# Designing a minibinder for delta-aminolevulinic acid dehydratase

Delta-aminolevulinic acid dehydratase is an enzyme of heme and chlorophyll biosynthesis. The site considered here centred on an exposed strand, residues 88 to 90, beside helices carrying L78, R82, A94 and L101.

Target sequence: MDPANYREALREAALDELEGADIMMVKPGMPYLDVVRSLRDNTTLPISVYHVSGEYAMLKAAAERGWLNERDAALEALTCFRRAGADIILTYYAVQASKWLAGEK

Starting binder, 87 residues: GDAELLSKTVFIANANAGEDEEVEEEEVEVEEDEDGNYALVDKDGNAVLKGLPPSLLRQILKLAAAEDPDYAIFVVDDGRAVRLRVR

The predicted pose of the binder on its target:
């Protein structure tokens, strides 16, 4: 996705929908929360967000340095995707987040 | 807080994500409720995920059926994480 061309992202989503696209995807996730929100407001299709490996790596690196708590930061990012309107989140934290939400660690 | 919003979120792990954790695999079937929503139920009839609108169910099924091995479907409902195999 081109970060400088917001209108092109919306146009591509509308064309994908007309062509029978079965999923709307925003990738990467955190830099494009505004696009997620806009897609939510302008389409009826389910929206997925891809929490990419670079985002995961940045979070892991900061947590290892003690700059942030990994659990809190990861769950916050996932919450942000959901709040912006994502129905499905693809994330390297999927299994760990499930465990955290079940009360582990 | 965050736990409440995330309790109904469908998480999908990339199959090549570099996490080597053992996750239960569940074979599920689709069931329709009286409201026109759907559930994915295990062999015992327990819902793994429920309250799915038709459009969301369609997307989950397409991702589960994708020939690309880079995706696995993990569901967070009641704190369960499972790999889904839809029949």
């Amino acid at each position: 996705m081109d970060p400088a061309n917001y209108r092109e992202a919306l146009r591509e989503a509308a064309l994908d929908e007309l062509e029978g696209a079965d999923i709307m995807m925003v990738k990467p996730g955190m830099p494009y929360l505004d696009v997620v929100r806009s897609l939510r407001d302008n389409t009826t299709l389910p929206i997925s967000v891809y929490h990419v490996s670079g985002e995961y790596a940045m979070l892991k690196a900061a947590a290892e340095r003690g700059w942030l708590n990994e659990r809190d930061a990861a769950l916050e990012a996932l919450t942000c995707f959901r709040r912006a309107g994502a129905d499905i989140i693809l994330t390297y934290y999927a299994v760990q987040a499930s465990k955290w939400l079940a009360g582990e660690k | 807080g965050d736990a409440e919003l995330l309790s109904k979120t469908v998480f999908i792990a990339n199959a090549n994500a570099g996490e080597d954790e053992e996750v239960e695999e569940e074979e599920v079937e689709v069931e329709e409720d009286e409201d026109g929503n759907y559930a994915l139920v295990d062999k015992d009839g327990n819902a793994v995920l429920k309250g799915l609108p038709p459009s969301l169910l369609r997307q989950i099924l397409k991702l589960a059926a994708a020939e690309d091995p880079d995706y696995a479907i993990f569901v967070v409902d009641d704190g369960r994480a499972v790999r889904l195999r839809v029949r």

The binder paired its first strand with the target's, with a helix on either side. All structures and outcomes below were predicted by computation, not measured in experiments. Each step mutated the reference, the best design up to that point.

## The paired strand and flanking helices

Step 1 combined V10Y and A13T, and was expected to make little difference. Binder V10 had rested against target I88 and shared a backbone hydrogen bond with I89. Tyrosine gave up the packing but kept that bond and added another to target D87, while T13, like alanine, only grazed the target. Strand pairing uses main-chain atoms, which may explain the tolerance. The reference stayed.

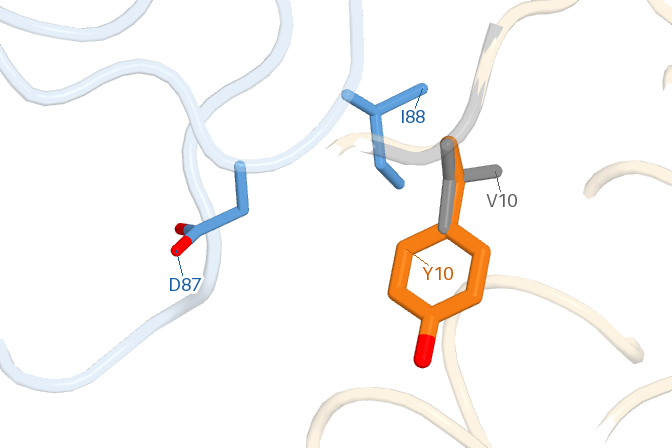
V10Y near target D87 and I88, with the old side chain gray, the new one orange and target residues blue. Dashes in these pictures mark polar contacts in a single prediction; the text counts only contacts that most of the models share.

In step 2, F11S, E21R and F74H were expected to hurt, and the set was dropped. No reliable binding pose emerged. Binder F11 had lain against target L78, I89 and A94, whereas the other two positions had no steady contact. A small, polar serine would leave that hydrophobic patch uncovered, making it the likeliest cause.

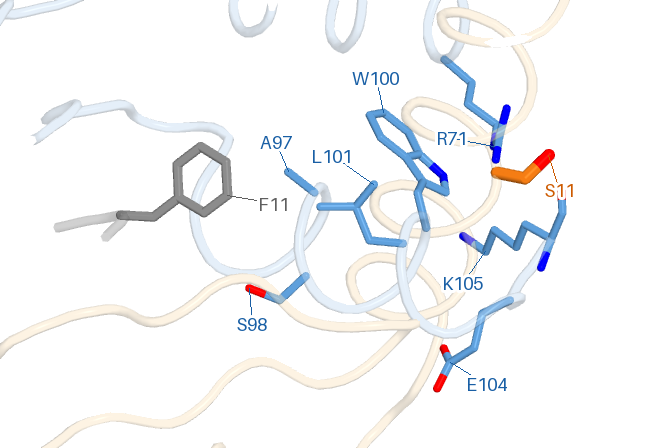
F11S, laid onto the reference pose, with target residues including A97, S98 and L101.

L56I and G79K, in step 3, were also expected to hurt and were discarded. Binder L56 had packed against target P46 and I88, and binder G79 sat in a loop skimming target S98 and A102. The variant could not be placed with confidence. Isoleucine's branching may have fitted the helix poorly, or the loop may have needed glycine's flexibility.

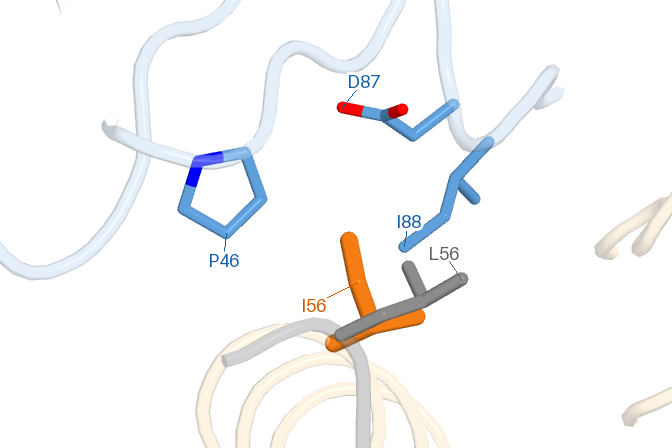
L56I beside target P46, D87 and I88.

Step 4 introduced L6N and A81L, with no appreciable change expected, so the reference stood. In the binder's first helix, L6 had covered target L78 and L101; asparagine merely brushed L101. However, binder L81 reached target V95, and binder L5 moved from R82 and R83 onto L78 and T79. These new contacts may have offset the loss.

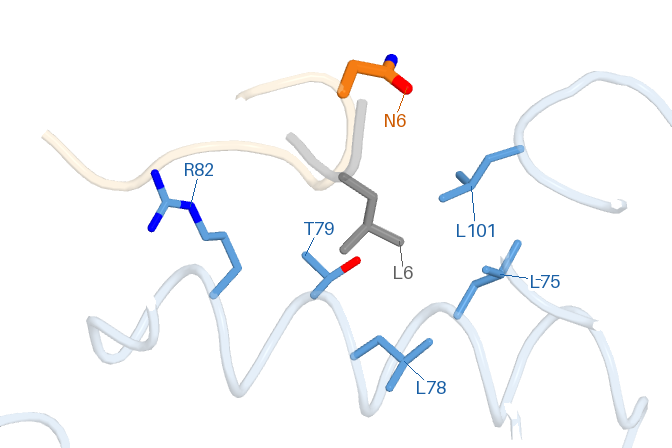
L6N among target L75, L78, T79, R82 and L101.

The expected effect of step 5, V10P with A13V and Y71P, was again neutral, and it was not retained. Neither proline held a steady contact, which cost position 10 its strand pairing and position 71 its packing with target L90. The binder shifted: V13 now packed against target I88 and made backbone bonds to I89 and T91, while F11 moved from L78 and I89 to I88. The strand had apparently found a comparable pairing in another register.

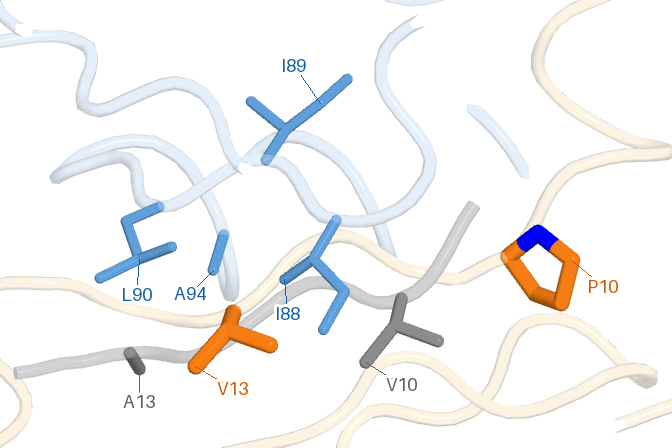
A13V and V10P near target I88, I89, L90 and A94, with the old binder laid onto the new pose.

## The first strand, first helix and nearby loops

Step 6 paired V10I with F11H, which was expected to hurt, and neither was kept. Their contacts along the target strand gave way to an uncertain pose. Isoleucine differs little from valine, so suspicion fell on histidine, a ring too polar, perhaps, for target L78 and I89.

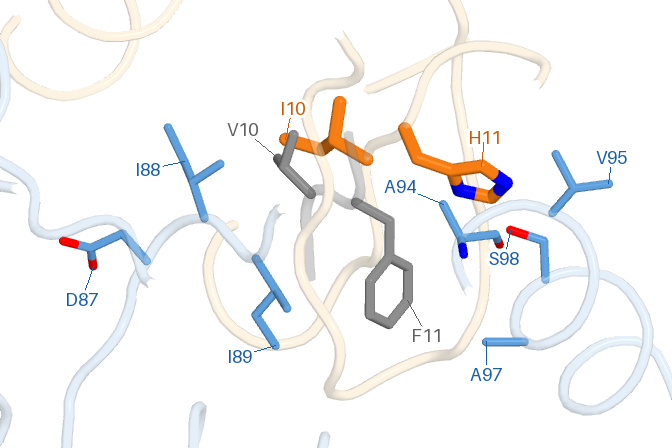
F11H and V10I, laid onto the reference pose, near target I88, I89, A94 and A97.

L5Q, V10L and G79I made up step 7, which was expected to hurt and was set aside. No dependable pose remained. Binder L5 had leaned on target R82 and R83, whose long side chains offer some nonpolar surface. Losing that packing or the loop glycine seemed more plausible than trouble at position 10, which had already accepted tyrosine and proline.

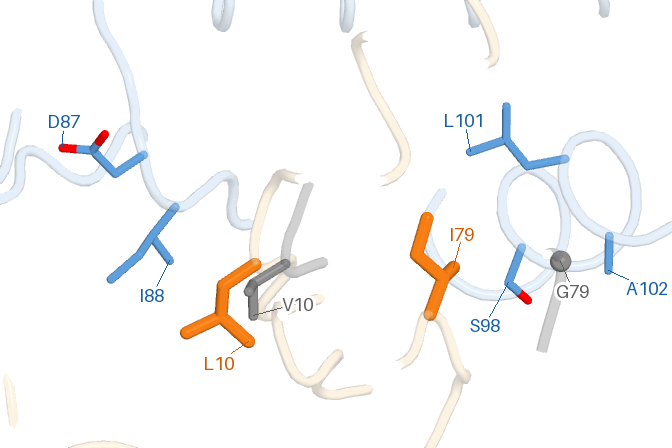
V10L and G79I with target D87, I88, S98, L101 and A102.

Step 8, L5E with F11T, was likewise expected to hurt and was rejected. Glutamate might have paired with the target arginines that L5 had touched, but no convincing complex formed. Threonine, like serine and histidine, was probably a poor substitute for the large nonpolar ring of binder F11, although no step changed that residue alone.

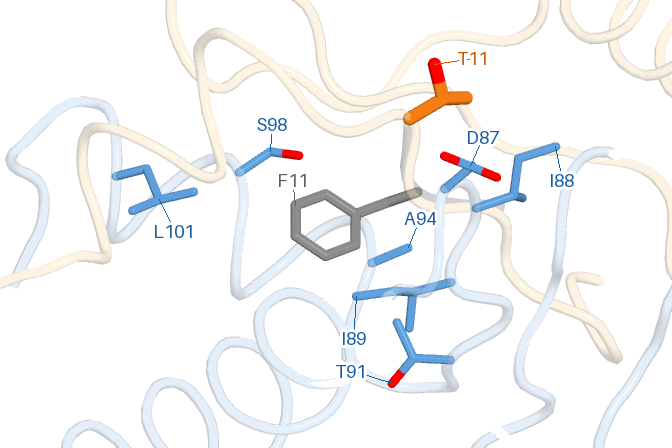
F11T, laid onto the reference pose, near target I89, T91, A94 and L101.

For A3Q and E19G in step 9, the expectation was essentially no change, and the reference was kept. The longer binder Q3 turned a glancing contact with target L101 into packing, while position 19 made no lasting contact in either form. Binder N14 lost its hydrogen bond to target Y50. Either these changes cancelled or neither mattered much.

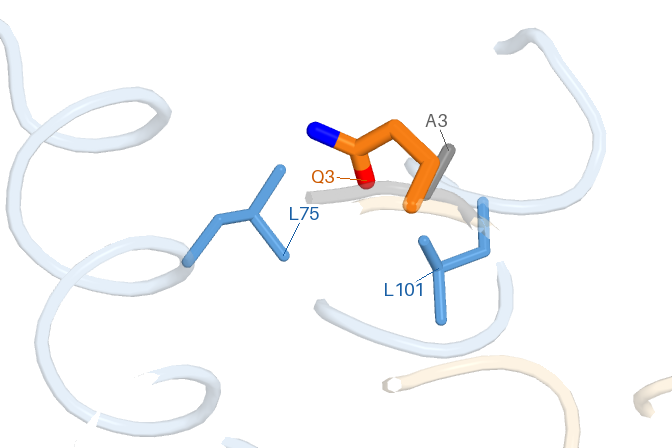
A3Q beside target L75 and L101.

In step 10, L6D, F74M and A81F were expected to hurt and went no further. The binder's placement became unreliable. Neutral asparagine had been tolerated at position 6, but aspartate would put a charge against target L78 and L101, where shedding water is costly. The bulk of binder F81 near target S98 could also have contributed.

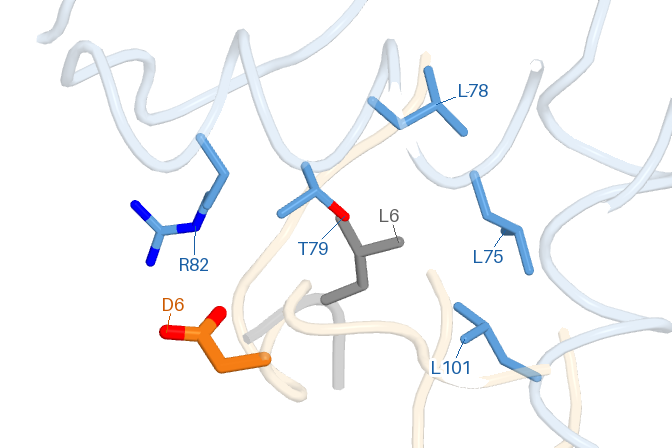
L6D, laid onto the reference pose, among target L75, L78, T79, R82 and L101.

Step 11 brought V10P, E19P and K62A, which were expected neither to help nor to hurt and were not adopted. This time binder P10 retained both the packing with target I88 and the backbone bond to I89, since proline can still accept a hydrogen bond through its carbonyl. K62A removed a salt bridge to target D22, while binder L6 gained contact with T79. The bridge therefore appeared dispensable here.

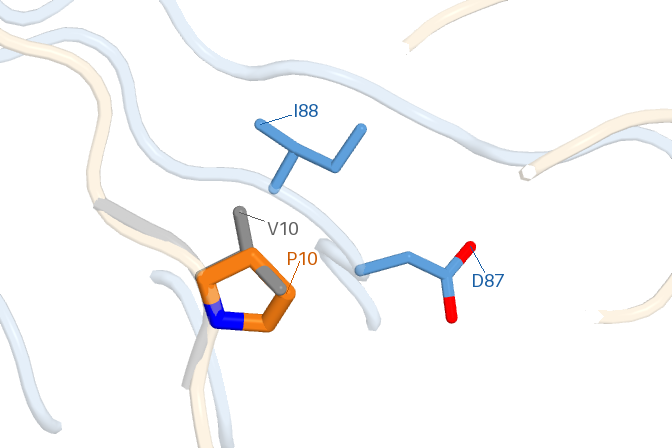
V10P beside target D87 and I88.

D2W, L6I and A13G were expected to hurt in step 12, leaving the reference in place. Binder D2 had rested on target T79, L6 on L78 and L101, and A13 lightly on T91 and A94; afterwards the pose was in doubt. Glycine may have loosened the strand, or the new side chains may have fitted badly in the helix. The contacts could not distinguish these causes.

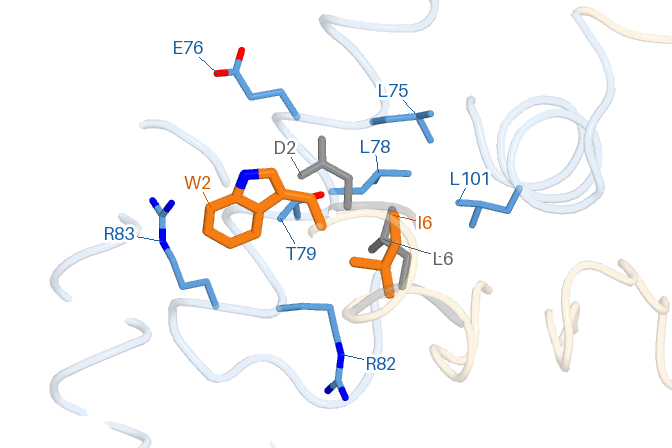
L6I and D2W near target L75, E76, L78, T79, R82 and L101.

Step 13 tried T9K and G79Q, a pair expected to hurt, and it was abandoned. No trustworthy pose was found. Binder T9 had hydrogen-bonded to target R82 and packed against R82 and I89. Lysine would bring a positive charge up to that arginine, though the loop glycine had also been replaced again.

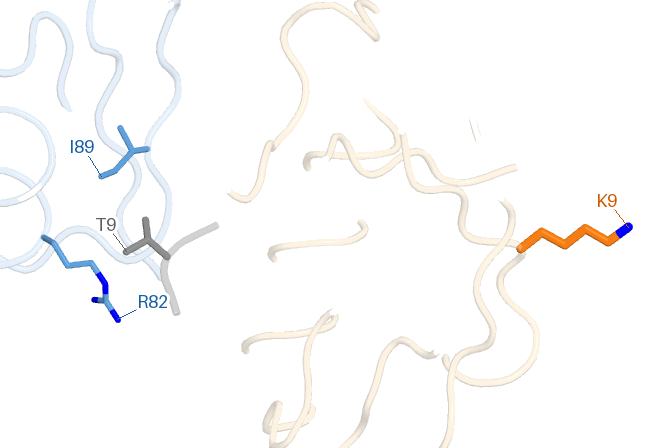
T9K, laid onto the reference pose, beside target R82 and I89.

## The edges of the interface

A13V, N14P and E22D, in step 14, were expected to help greatly, and the variant became the reference. Binder N14 had hydrogen-bonded to target Y50; proline instead packed against Y50, T91 and Y92. Binder V13 only grazed the target, and binder D22 came lightly into contact with target K99. Elsewhere, binder N16 hydrogen-bonded to Y92, L56 reached D87 and I60 met I88, while T9 and V10 lost some packing.

Proline's rigid ring may have steadied the end of the strand while offering a nonpolar face to the tyrosines. A13V had been part of a neutral set in step 5, but none of the three mutations was isolated.

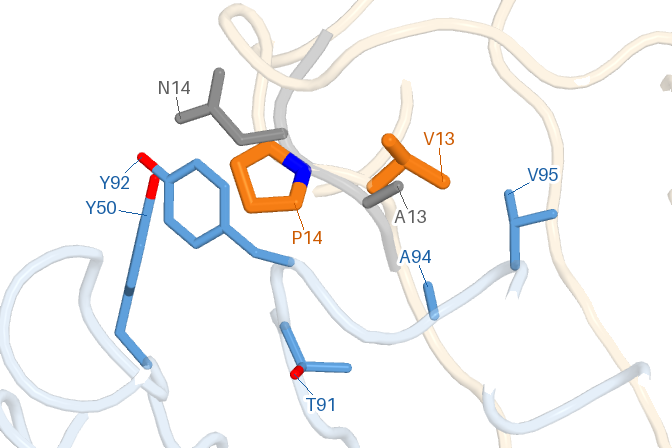
N14P and A13V with target Y50, T91, Y92, A94 and V95.

Step 15 added D2Y and D70Q, and it too was expected to help greatly; both joined the reference. Binder D2 had hydrogen-bonded to target T79. Tyrosine packed against target L75 and E76 and hydrogen-bonded to the backbone of D72, while its own backbone bonded to E104. Binder A3 also bonded to E104, V10 regained I88 and F11 reached A97, although L5 left the arginines and P14 left Y50.

Position 70 had no steady contact before or after, so tyrosine was the likelier contributor, supplying a ring and a hydroxyl while removing a negative charge from an acidic region. Tryptophan, tried in step 12 with different companions, lacks that hydroxyl.

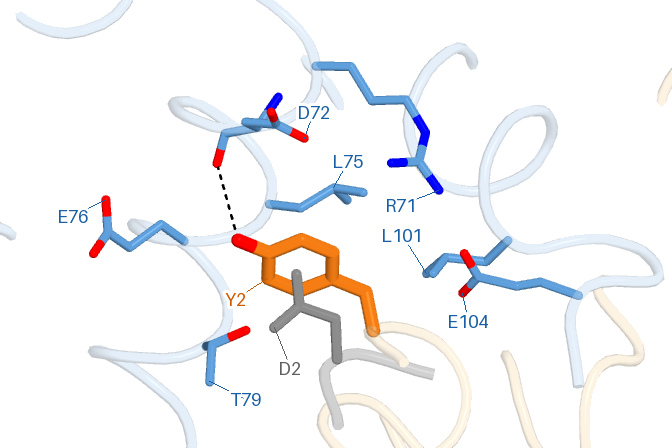
D2Y near target D72, L75, E76, T79 and E104.

In step 16, L56A, F74W and G79K were expected to hurt severely and were discarded. In the reference, binder L56 packed against target D87 and I88, F74 against A94 and V95, and G79 shared a backbone hydrogen bond with G103. The variant had no well-defined pose. Alanine may have left a gap, tryptophan may have crowded the target helix, and lysine may have distorted the loop.

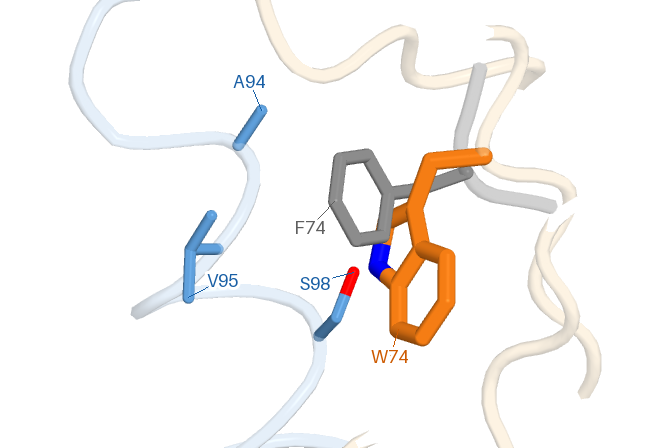
F74W, laid onto the reference pose, beside target A94, V95 and S98.

## The complete interface

The best design came from step 15 and carried D2Y, A13V, N14P, E22D and D70Q. It was expected to be far better than the start, and its interface was predicted with confidence.

Final sequence: GYAELLSKTVFIVPANAGEDEDVEEEEVEVEEDEDGNYALVDKDGNAVLKGLPPSLLRQILKLAAAEDPQYAIFVVDDGRAVRLRVR

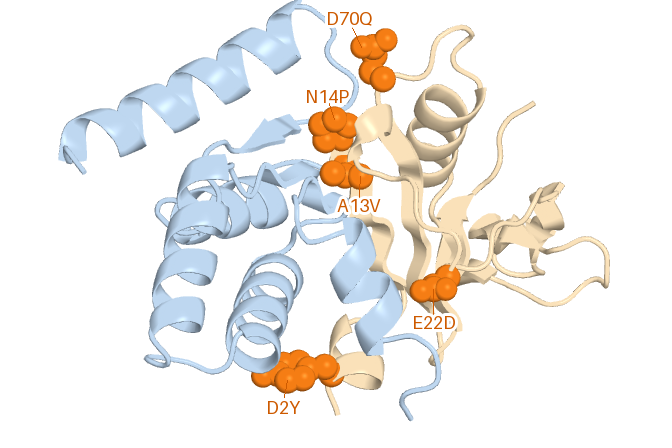
The final complex, with the target pale blue, the binder pale orange and side chains that differ from the start as orange spheres.

The predictions favored backbone pairing of binder positions 10 and 12 with target I89 and T91, with some freedom of side chain at 10. Beside this, they favored a large hydrophobic residue at binder 11, covering target L78, I89, A94, A97 and L101, and a small polar threonine at 9 against target R82. Binder L5, L6, L56 and F74 supplied further nonpolar packing.

At the edges, the favored binder combination was tyrosine at 2 against target L75 and E76, valine and proline at 13 and 14 against target Y92, and acidic residues at 20 and 22 forming salt bridges with target K99.

The predictions argued against polar residues at binder 5 or 11, a negative charge at 6, a positive charge at 9 and any replacement of G79. Because every step combined mutations, these preferences remain inferences, best supported at positions 11 and 79, where several different substitutions all accompanied worse outcomes.